# Designing a minibinder against peptidase inhibitor I42

The target is peptidase inhibitor I42 from Chloroflexota, or possibly one domain of it.

Target sequence: MRMKMRLSSLGLLAGVVLFAAAGCRSSGRVEIADTDNGSQVGLQVGETLALSLESNPTTGYRWEVSELDQSILVETYHEYEADSPAITGSGGREIWRFQAQRPGSTTLRLEYRRPWEEGVEPIETFNVEVGVLGI

Starting minibinder: MNRKLSEEEKEEIVEKLKKLIKKQKYILFNVVDKMTEKEIEKAEKRGYHVFKVDGKYVIVKEENVEKVLKQ

Backbone model:
Amino acid sequence: MRMKMRLSSLGLLAGVVLFAAAGCRSSGRVEIADTDNGSQVGLQVGETLALSLESNPTTGYRWEVSELDQSILVETYHEYEADSPAITGSGGREIWRFQAQRPGSTTLRLEYRRPWEEGVEPIETFNVEVGVLGI
Amino acid sequence: MNRKLSEEEKEEIVEKLKKLIKKQKYILFNVVDKMTEKEIEKAEKRGYHVFKVDGKYVIVKEENVEKVLKQ
């Protein structure tokens, strides 16, 4: 493909095609969301994976990490952001961030459940396979 | 195991929870409209505290109790 713009800039864009659902990459951060469920994500050591998932905690449900190799990818942030600050119970998003620690691969699996209900299946799941490359 | 909370601690936790709910800060606890007595007992056996706050039930994992108190 030949662009009217500088080829070096376009070459950089084309050079990061690890897999279909790599999310949005910007300045050491890869962003993924609900629609990336079941995908594969590539990171370099030191990069951050930011995950945004739909959630309504006034229903008792919340996302929990159920599978993760913490030697490879470490949770560094977990907060809730309401869609409507003025309307309680309207839902929002749970924001997670993970930092890549060392080369390797891990499943990142989350389950949407009421945490106190033992033995009850989650009503939603989110899975991505995360590959971490060295510098 | 759940540690025993004094009545003073329970009152302070409820006041903190009211403020957090008003700010929509839900990471330290869960909220539901209804819980039966059996459900409350099961939750407490599994390491949760259950509080009544403004007509709702608020469930706090034992490890988060101190974090709520520090809010």

All structures and outcomes here come from computation, and none has been measured in an experiment.

## The binder's loop and the surroundings of target Trp116

What happens when the binder takes Gln24→His in its loop and Tyr48→Gln in its first strand? The candidate is predicted to bind far more weakly than the starting design, and it finds no reliable placement on the target. Gln24 originally rests against target Ala82 and hydrogen-bonds to the backbone of Ser84 and Pro85. Tyr48 lies against target Pro115 and Trp116 and bonds to the Pro115 backbone. Glutamine lacks tyrosine's broad ring, but either substitution could be responsible.

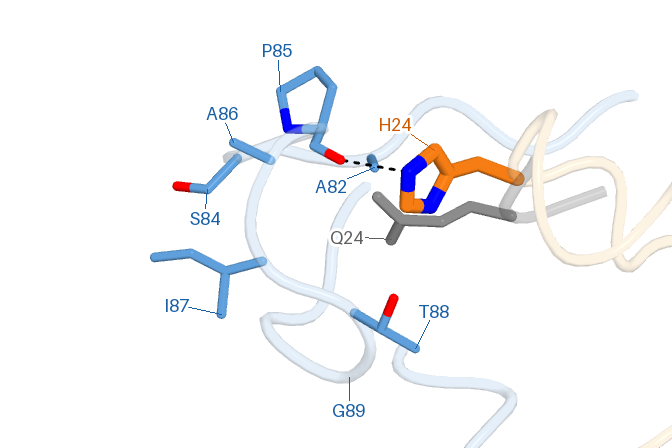
Gln24→His beside target Ala82, Ser84 and Pro85, with the old side chain gray, the new one orange and target residues blue. Only one of the repeated predictions is pictured each time, with dashes for its possible hydrogen bonds; the text counts only contacts that most of the models share.

How does the binder respond to Val32→Ala in the loop with Ala43→Lys in the second helix? Together they are predicted to weaken binding severely, leaving the pose uncertain. Both original residues touch target Trp116. Alanine probably covers less of its indole ring, while lysine may crowd it with a long, charged chain.

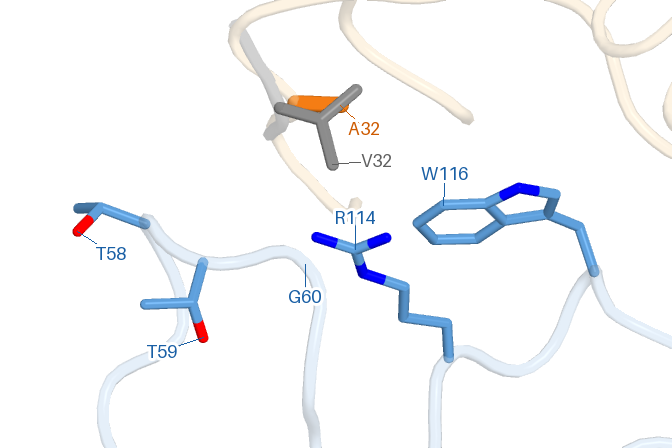
Val32→Ala near target Gly60, Arg114 and Trp116, with the candidate laid onto the earlier design's pose.

What follows from Val31→Ala in the loop and Tyr48→Ala? This candidate is expected to be a much weaker binder. The backbone hydrogen bond between position 31 and target Gly60 disappears, and Ala31 only grazes the target. Ala48 keeps none of tyrosine's contacts. Binder Lys61 gains a salt bridge to target Glu64 and touches Pro115, apparently without compensating.

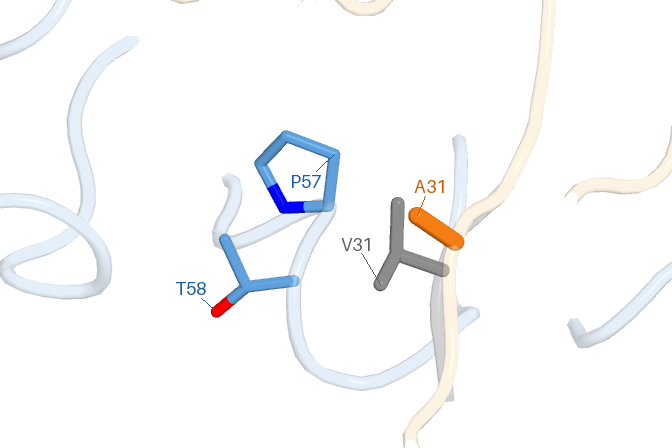
Val31→Ala beside target Pro57 and Thr58.

## The target strand around Tyr80 and the patch at Glu118

What do the loop substitutions Gln24→Glu and Tyr26→Phe do? The pair is predicted to bind more weakly. Phe26 preserves tyrosine's contacts with target Pro57, Thr58 and Tyr80 and adds a backbone hydrogen bond to Arg62. Glu24 still touches target Ala82 but loses the bonds to Ser84 and Pro85. A likely reason is that glutamate, unlike glutamine, cannot donate a side-chain hydrogen bond to a backbone carbonyl.

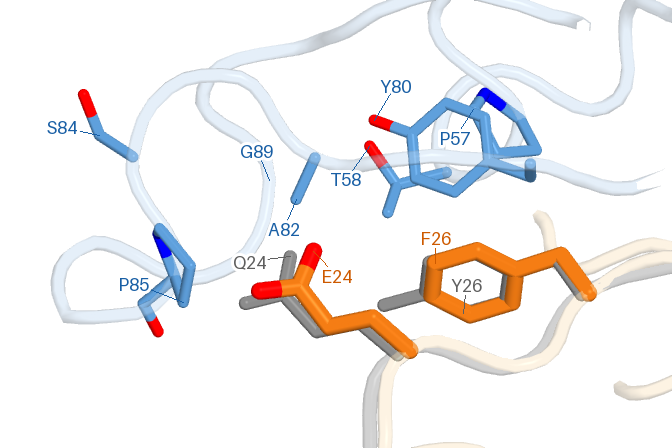
Gln24→Glu and Tyr26→Phe among target Pro57, Thr58, Tyr80, Ala82, Ser84 and Pro85.

How about Tyr26→His with Ile59→Asn in the binder's second strand? Binding is predicted to weaken sharply, and no dependable pose emerges. Tyr26 lies against target Pro57, Thr58 and Tyr80, and Ile59 against Trp116. Both replacements are more polar, which may suit these largely nonpolar contacts poorly.

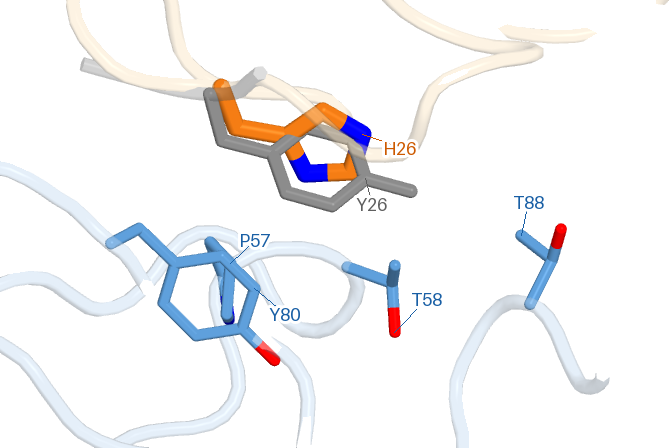
Tyr26→His near target Pro57, Thr58 and Tyr80, with the candidate superposed on the earlier design's pose.

What is the effect of Ile27→Phe in the loop and Arg46→Pro in the second helix? A weaker binder is expected. Phe27 keeps isoleucine's backbone bond to target Arg62 and its contacts with His78, Glu79 and Tyr80. Pro46 loses arginine's salt bridge to target Glu118 and its hydrogen bond to the Trp116 backbone, and it may also distort the helix. Binder Met35 leaves Trp116 as well, and these losses seem to outweigh new contacts with target Thr58 and Thr88.

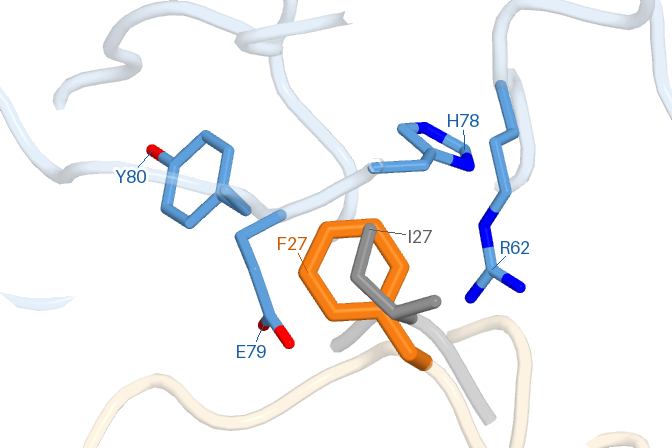
Ile27→Phe against target Arg62, His78, Glu79 and Tyr80.

What if the loop takes Phe29→His while the helix takes Arg46→Tyr? Again the candidate is predicted to bind more weakly. Position 29 only brushes target Arg62 with either ring. Tyr46 reaches target Glu118, but without the salt bridge or the bond to Trp116, which suggests that contact alone cannot replace arginine's polar interactions.

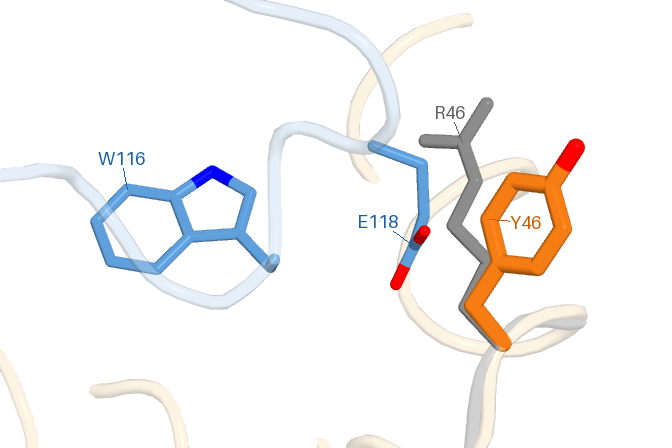
Arg46→Tyr beside target Trp116 and Glu118.

How do Ile27→Arg and Phe29→Met fare? They are predicted to weaken binding. Arg27 retains the backbone bond to target Arg62 and forms a salt bridge with Glu79, but gives up isoleucine's close fit against His78, Glu79 and Tyr80. Met29 stays at the fringe. An exposed salt bridge may be worth less than the lost packing.

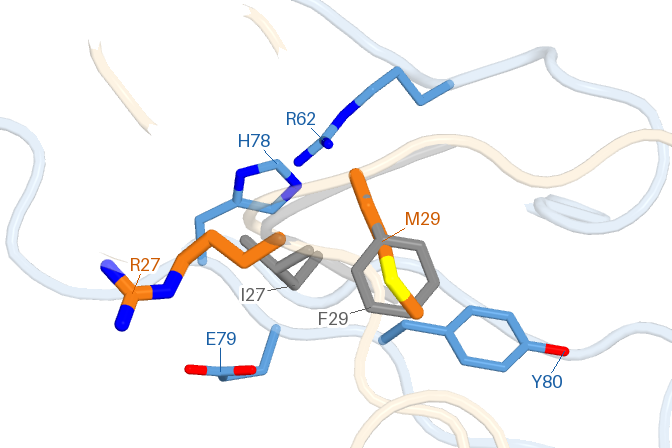
Ile27→Arg and Phe29→Met near target Arg62, His78, Glu79 and Tyr80.

What comes of Leu28→Glu in the loop together with Ala43→Met? The candidate is expected to be a far weaker binder, with no trustworthy docking position. Leu28 has only marginal contact with target Arg62, so a charge there might act by disturbing the binder's own loop. Methionine may also be too bulky for the place Ala43 occupies against target Trp116.

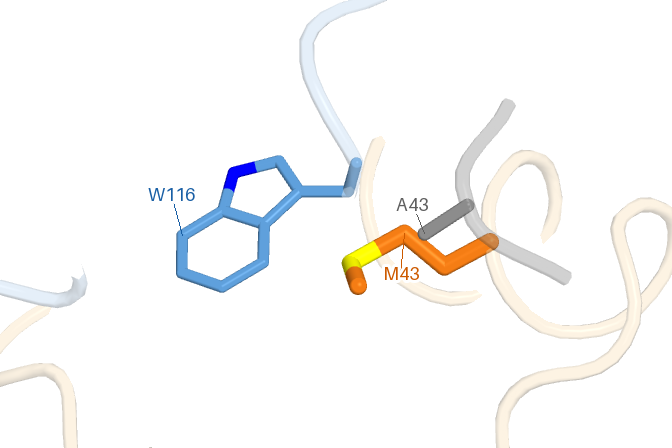
Ala43→Met next to target Trp116.

What about Ile27→His with Glu37→Asp in the second helix? This pair is predicted to bind much more weakly. His27 keeps its backbone bond to target Arg62, touches His78 and hydrogen-bonds to Glu79, but loses Tyr80. Position 37 has no lasting target contact in either form. Losing Tyr80 may matter, as with Arg27, though the contacts do not explain so large a drop. The starting design remains the running best.

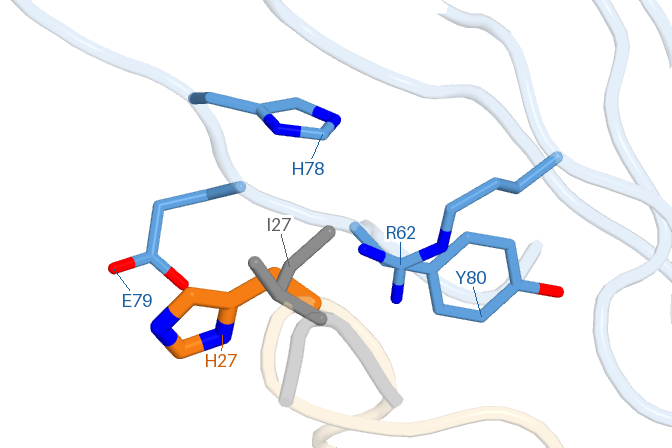
Ile27→His beside target Arg62, His78, Glu79 and Tyr80.

## Between target Gly60 and Trp116

What results from Asn30→Ser in the loop and Ile59→Pro? The candidate is predicted to bind more tightly and becomes the running best, so both substitutions carry forward. Ser30 keeps asparagine's hydrogen bond to the target Gly60 backbone while trading contacts with Pro115 and Trp116 for Pro57 and Arg62. Pro59 touches target Trp116, as isoleucine did. Binder Val31 gains a backbone bond to target Pro57, although Tyr48 loses its bond to Pro115. The loop may sit better against the target, but neither substitution can be credited alone.

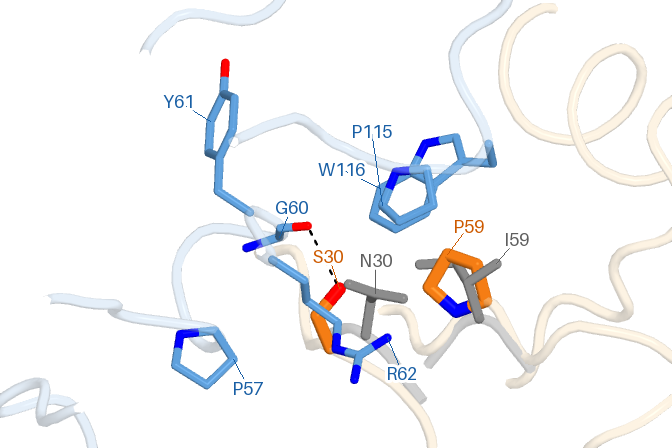
Asn30→Ser and Ile59→Pro among target Pro57, Gly60, Arg62, Pro115 and Trp116.

On this new background, what do Leu28→Gln and Val32→Leu do? They are predicted to weaken binding greatly. Gln28 gains a hydrogen bond to target His78, and Leu32 reaches Gly60 and Arg114 as well as Trp116. However, binder Ile27 loses target His78 and Glu79, and the backbone bond to Arg62 passes from Ile27 to Phe29. The new contacts appear to come at the cost of displacing the loop.

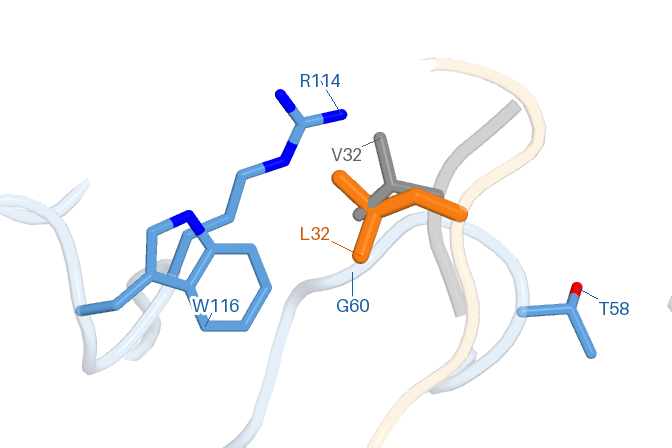
Val32→Leu near target Thr58, Gly60, Arg114 and Trp116.

How does Val32→Arg combine with Arg46→Lys? A much weaker binder is expected. Arg32 still touches target Trp116 and forms a salt bridge with Glu117, but it brings its positive charge close to Arg114. Lys46 keeps the running best's contact with target Trp116 and backbone bond to Pro115, while losing the bond to Glu117 and the contact with Glu118. Repulsion and lysine's more limited hydrogen bonding could both contribute.

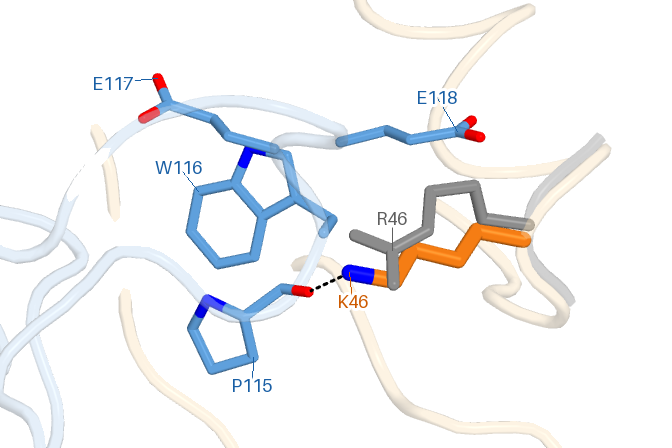
Arg46→Lys beside target Pro115, Trp116, Glu117 and Glu118.

What happens with Ser30→Gln and Met35→Leu, both in the loop? The pair is predicted to strengthen binding, and both substitutions pass into the new running best. Gln30 gives up serine's hydrogen bond to target Gly60 but spans Pro57, Gly60, Arg62 and Pro115. Leu35 takes over methionine's contact with target Trp116. Binder Arg46 regains its salt bridge to target Glu118 and Tyr48 its bond to Pro115, while Tyr26 loses a backbone bond to Arg62. The longer glutamine plausibly helps by bridging two target loops.

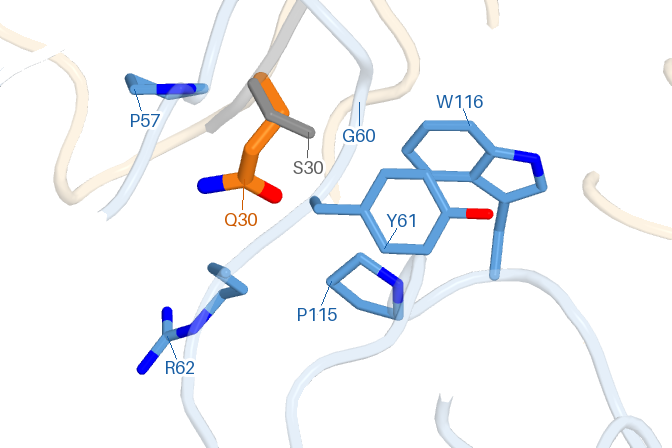
Ser30→Gln among target Pro57, Gly60, Arg62, Pro115 and Trp116.

## Target Pro57 and the Pro115 to Glu118 loop

What is the result of Val31→Tyr with Arg46→Met? The candidate is predicted to bind far more weakly than the running best. Tyr31 loses valine's backbone bonds to target Pro57 and Gly60. Met46 still touches target Trp116 and Glu118, but cannot reproduce arginine's hydrogen bonds or salt bridge. Binder Tyr48 also loses its bond to target Pro115. A new salt bridge from binder Glu39 to target Arg114 seems a poor exchange.

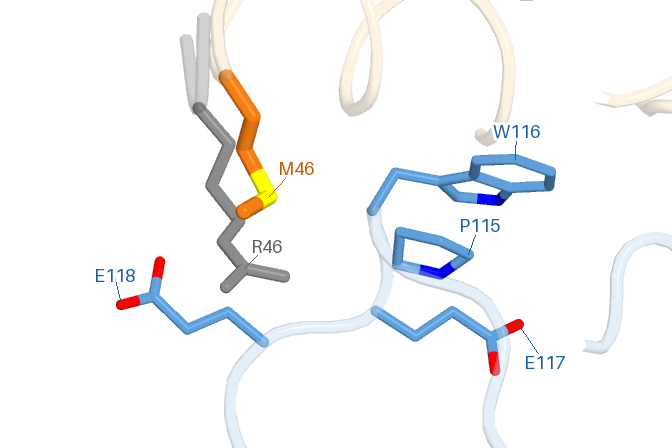
Arg46→Met beside target Pro115, Trp116, Glu117 and Glu118.

How does the design respond to Val32→Glu and Ala43→Ser? Binding is predicted to weaken drastically, and the model cannot settle on a pose. Both substitutions put polar groups where nonpolar side chains meet target Trp116. Shedding water to bury them, especially the charged glutamate, is probably costly.

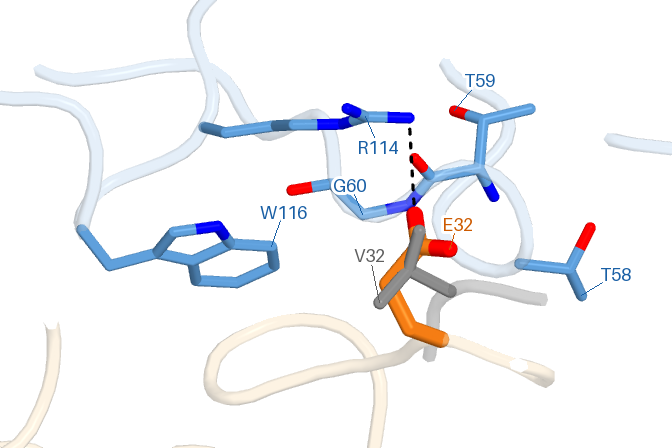
Val32→Glu near target Gly60, Arg114 and Trp116.

What if Val31→Tyr is paired with Pro59→Met? This is also expected to be a much weaker binder. Met59 maintains contact with target Trp116, but Tyr31 touches only Thr58 and again lacks valine's backbone bonds. Binder Gln30 loses target Pro57 and Gly60, and Tyr48 no longer rests against Pro115. Since alanine at position 31 also lacks the Gly60 bond, valine's size and branching may hold the backbone in place.

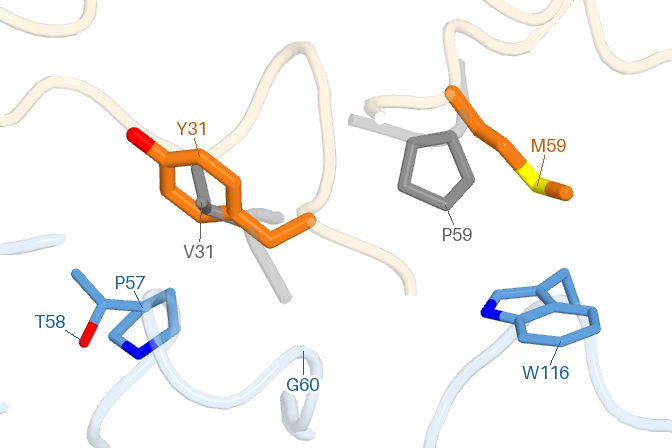
Val31→Tyr and Pro59→Met near target Pro57, Thr58, Gly60 and Trp116.

What do Val32→Thr and Ala43→Val bring? The candidate is predicted to bind more weakly. Both new residues still touch target Trp116, and binder Gln30 now reaches it, but Leu35 loses it. Threonine adds polarity in a valine-like shape, and the extra bulk at position 43 may shift the packing around the ring.

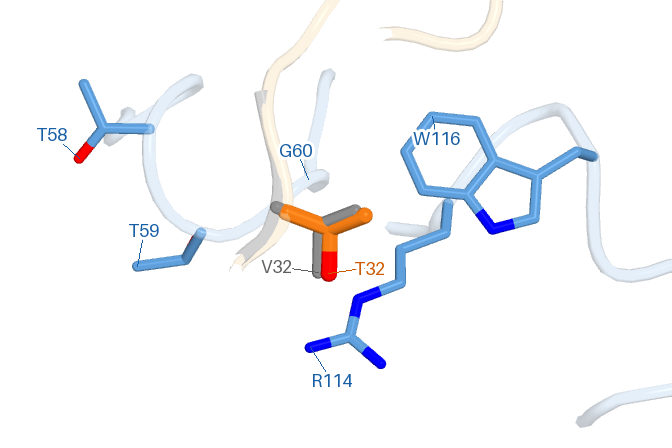
Val32→Thr near target Gly60, Arg114 and Trp116.

How about Leu35→Met with Lys52→Glu in the first strand? Predicted binding is essentially unchanged, and the running best stays. Either residue at position 35 lies against target Trp116, and position 52 makes no persistent target contact. This tolerance suggests that the earlier gain from Ser30→Gln and Met35→Leu owes more to the glutamine.

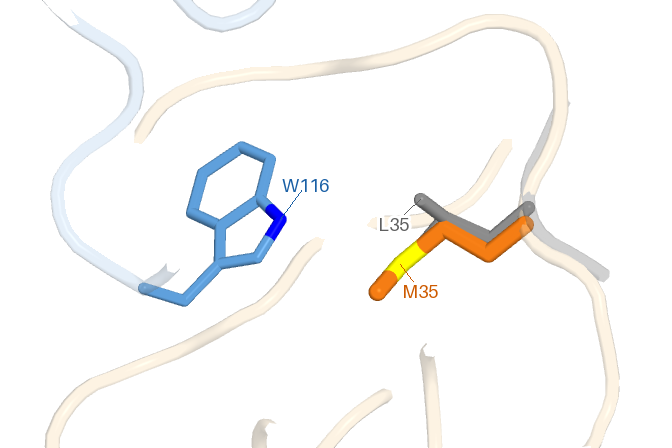
Leu35→Met against target Trp116.

## What the target wants from a binder

The best design overall carries Asn30→Gln, Met35→Leu and Ile59→Pro. It is predicted to bind far more tightly than the start, and its modelled interface is confident.

Final sequence: MNRKLSEEEKEEIVEKLKKLIKKQKYILFQVVDKLTEKEIEKAEKRGYHVFKVDGKYVPVKEENVEKVLKQ

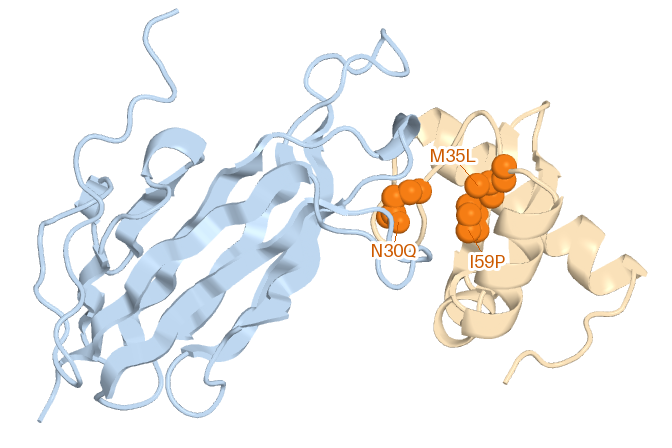
The final complex, with the target pale blue, the binder pale orange and side chains that differ from the start as orange spheres.

Because the substitutions come in pairs, preferences at single positions are inferences. The predictions favor a snug, nonpolar enclosure for target Trp116, built from binder Val32, leucine or methionine at 35, a small Ala43, the ring of Tyr48 and Pro59. At its edge, they favor arginine at 46, which bonds to the target backbone and pairs with Glu118.

Along the binder's loop, they favor a hydrogen-bond donor such as Gln24 by target Ser84 and Pro85, a large aromatic ring at 26, and nonpolar Ile27 against target His78, Glu79 and Tyr80. Binder Gln30 reaches from target Pro57 to Pro115, and Val31 pairs its backbone with target Pro57 and Gly60.

The predictions argue against polar or charged residues at binder positions 27, 28 and 32, against resizing 31, 32 or 43, and against replacing Arg46 or Tyr48. They also discourage seeking an extra salt bridge at the expense of existing packing and backbone hydrogen bonds.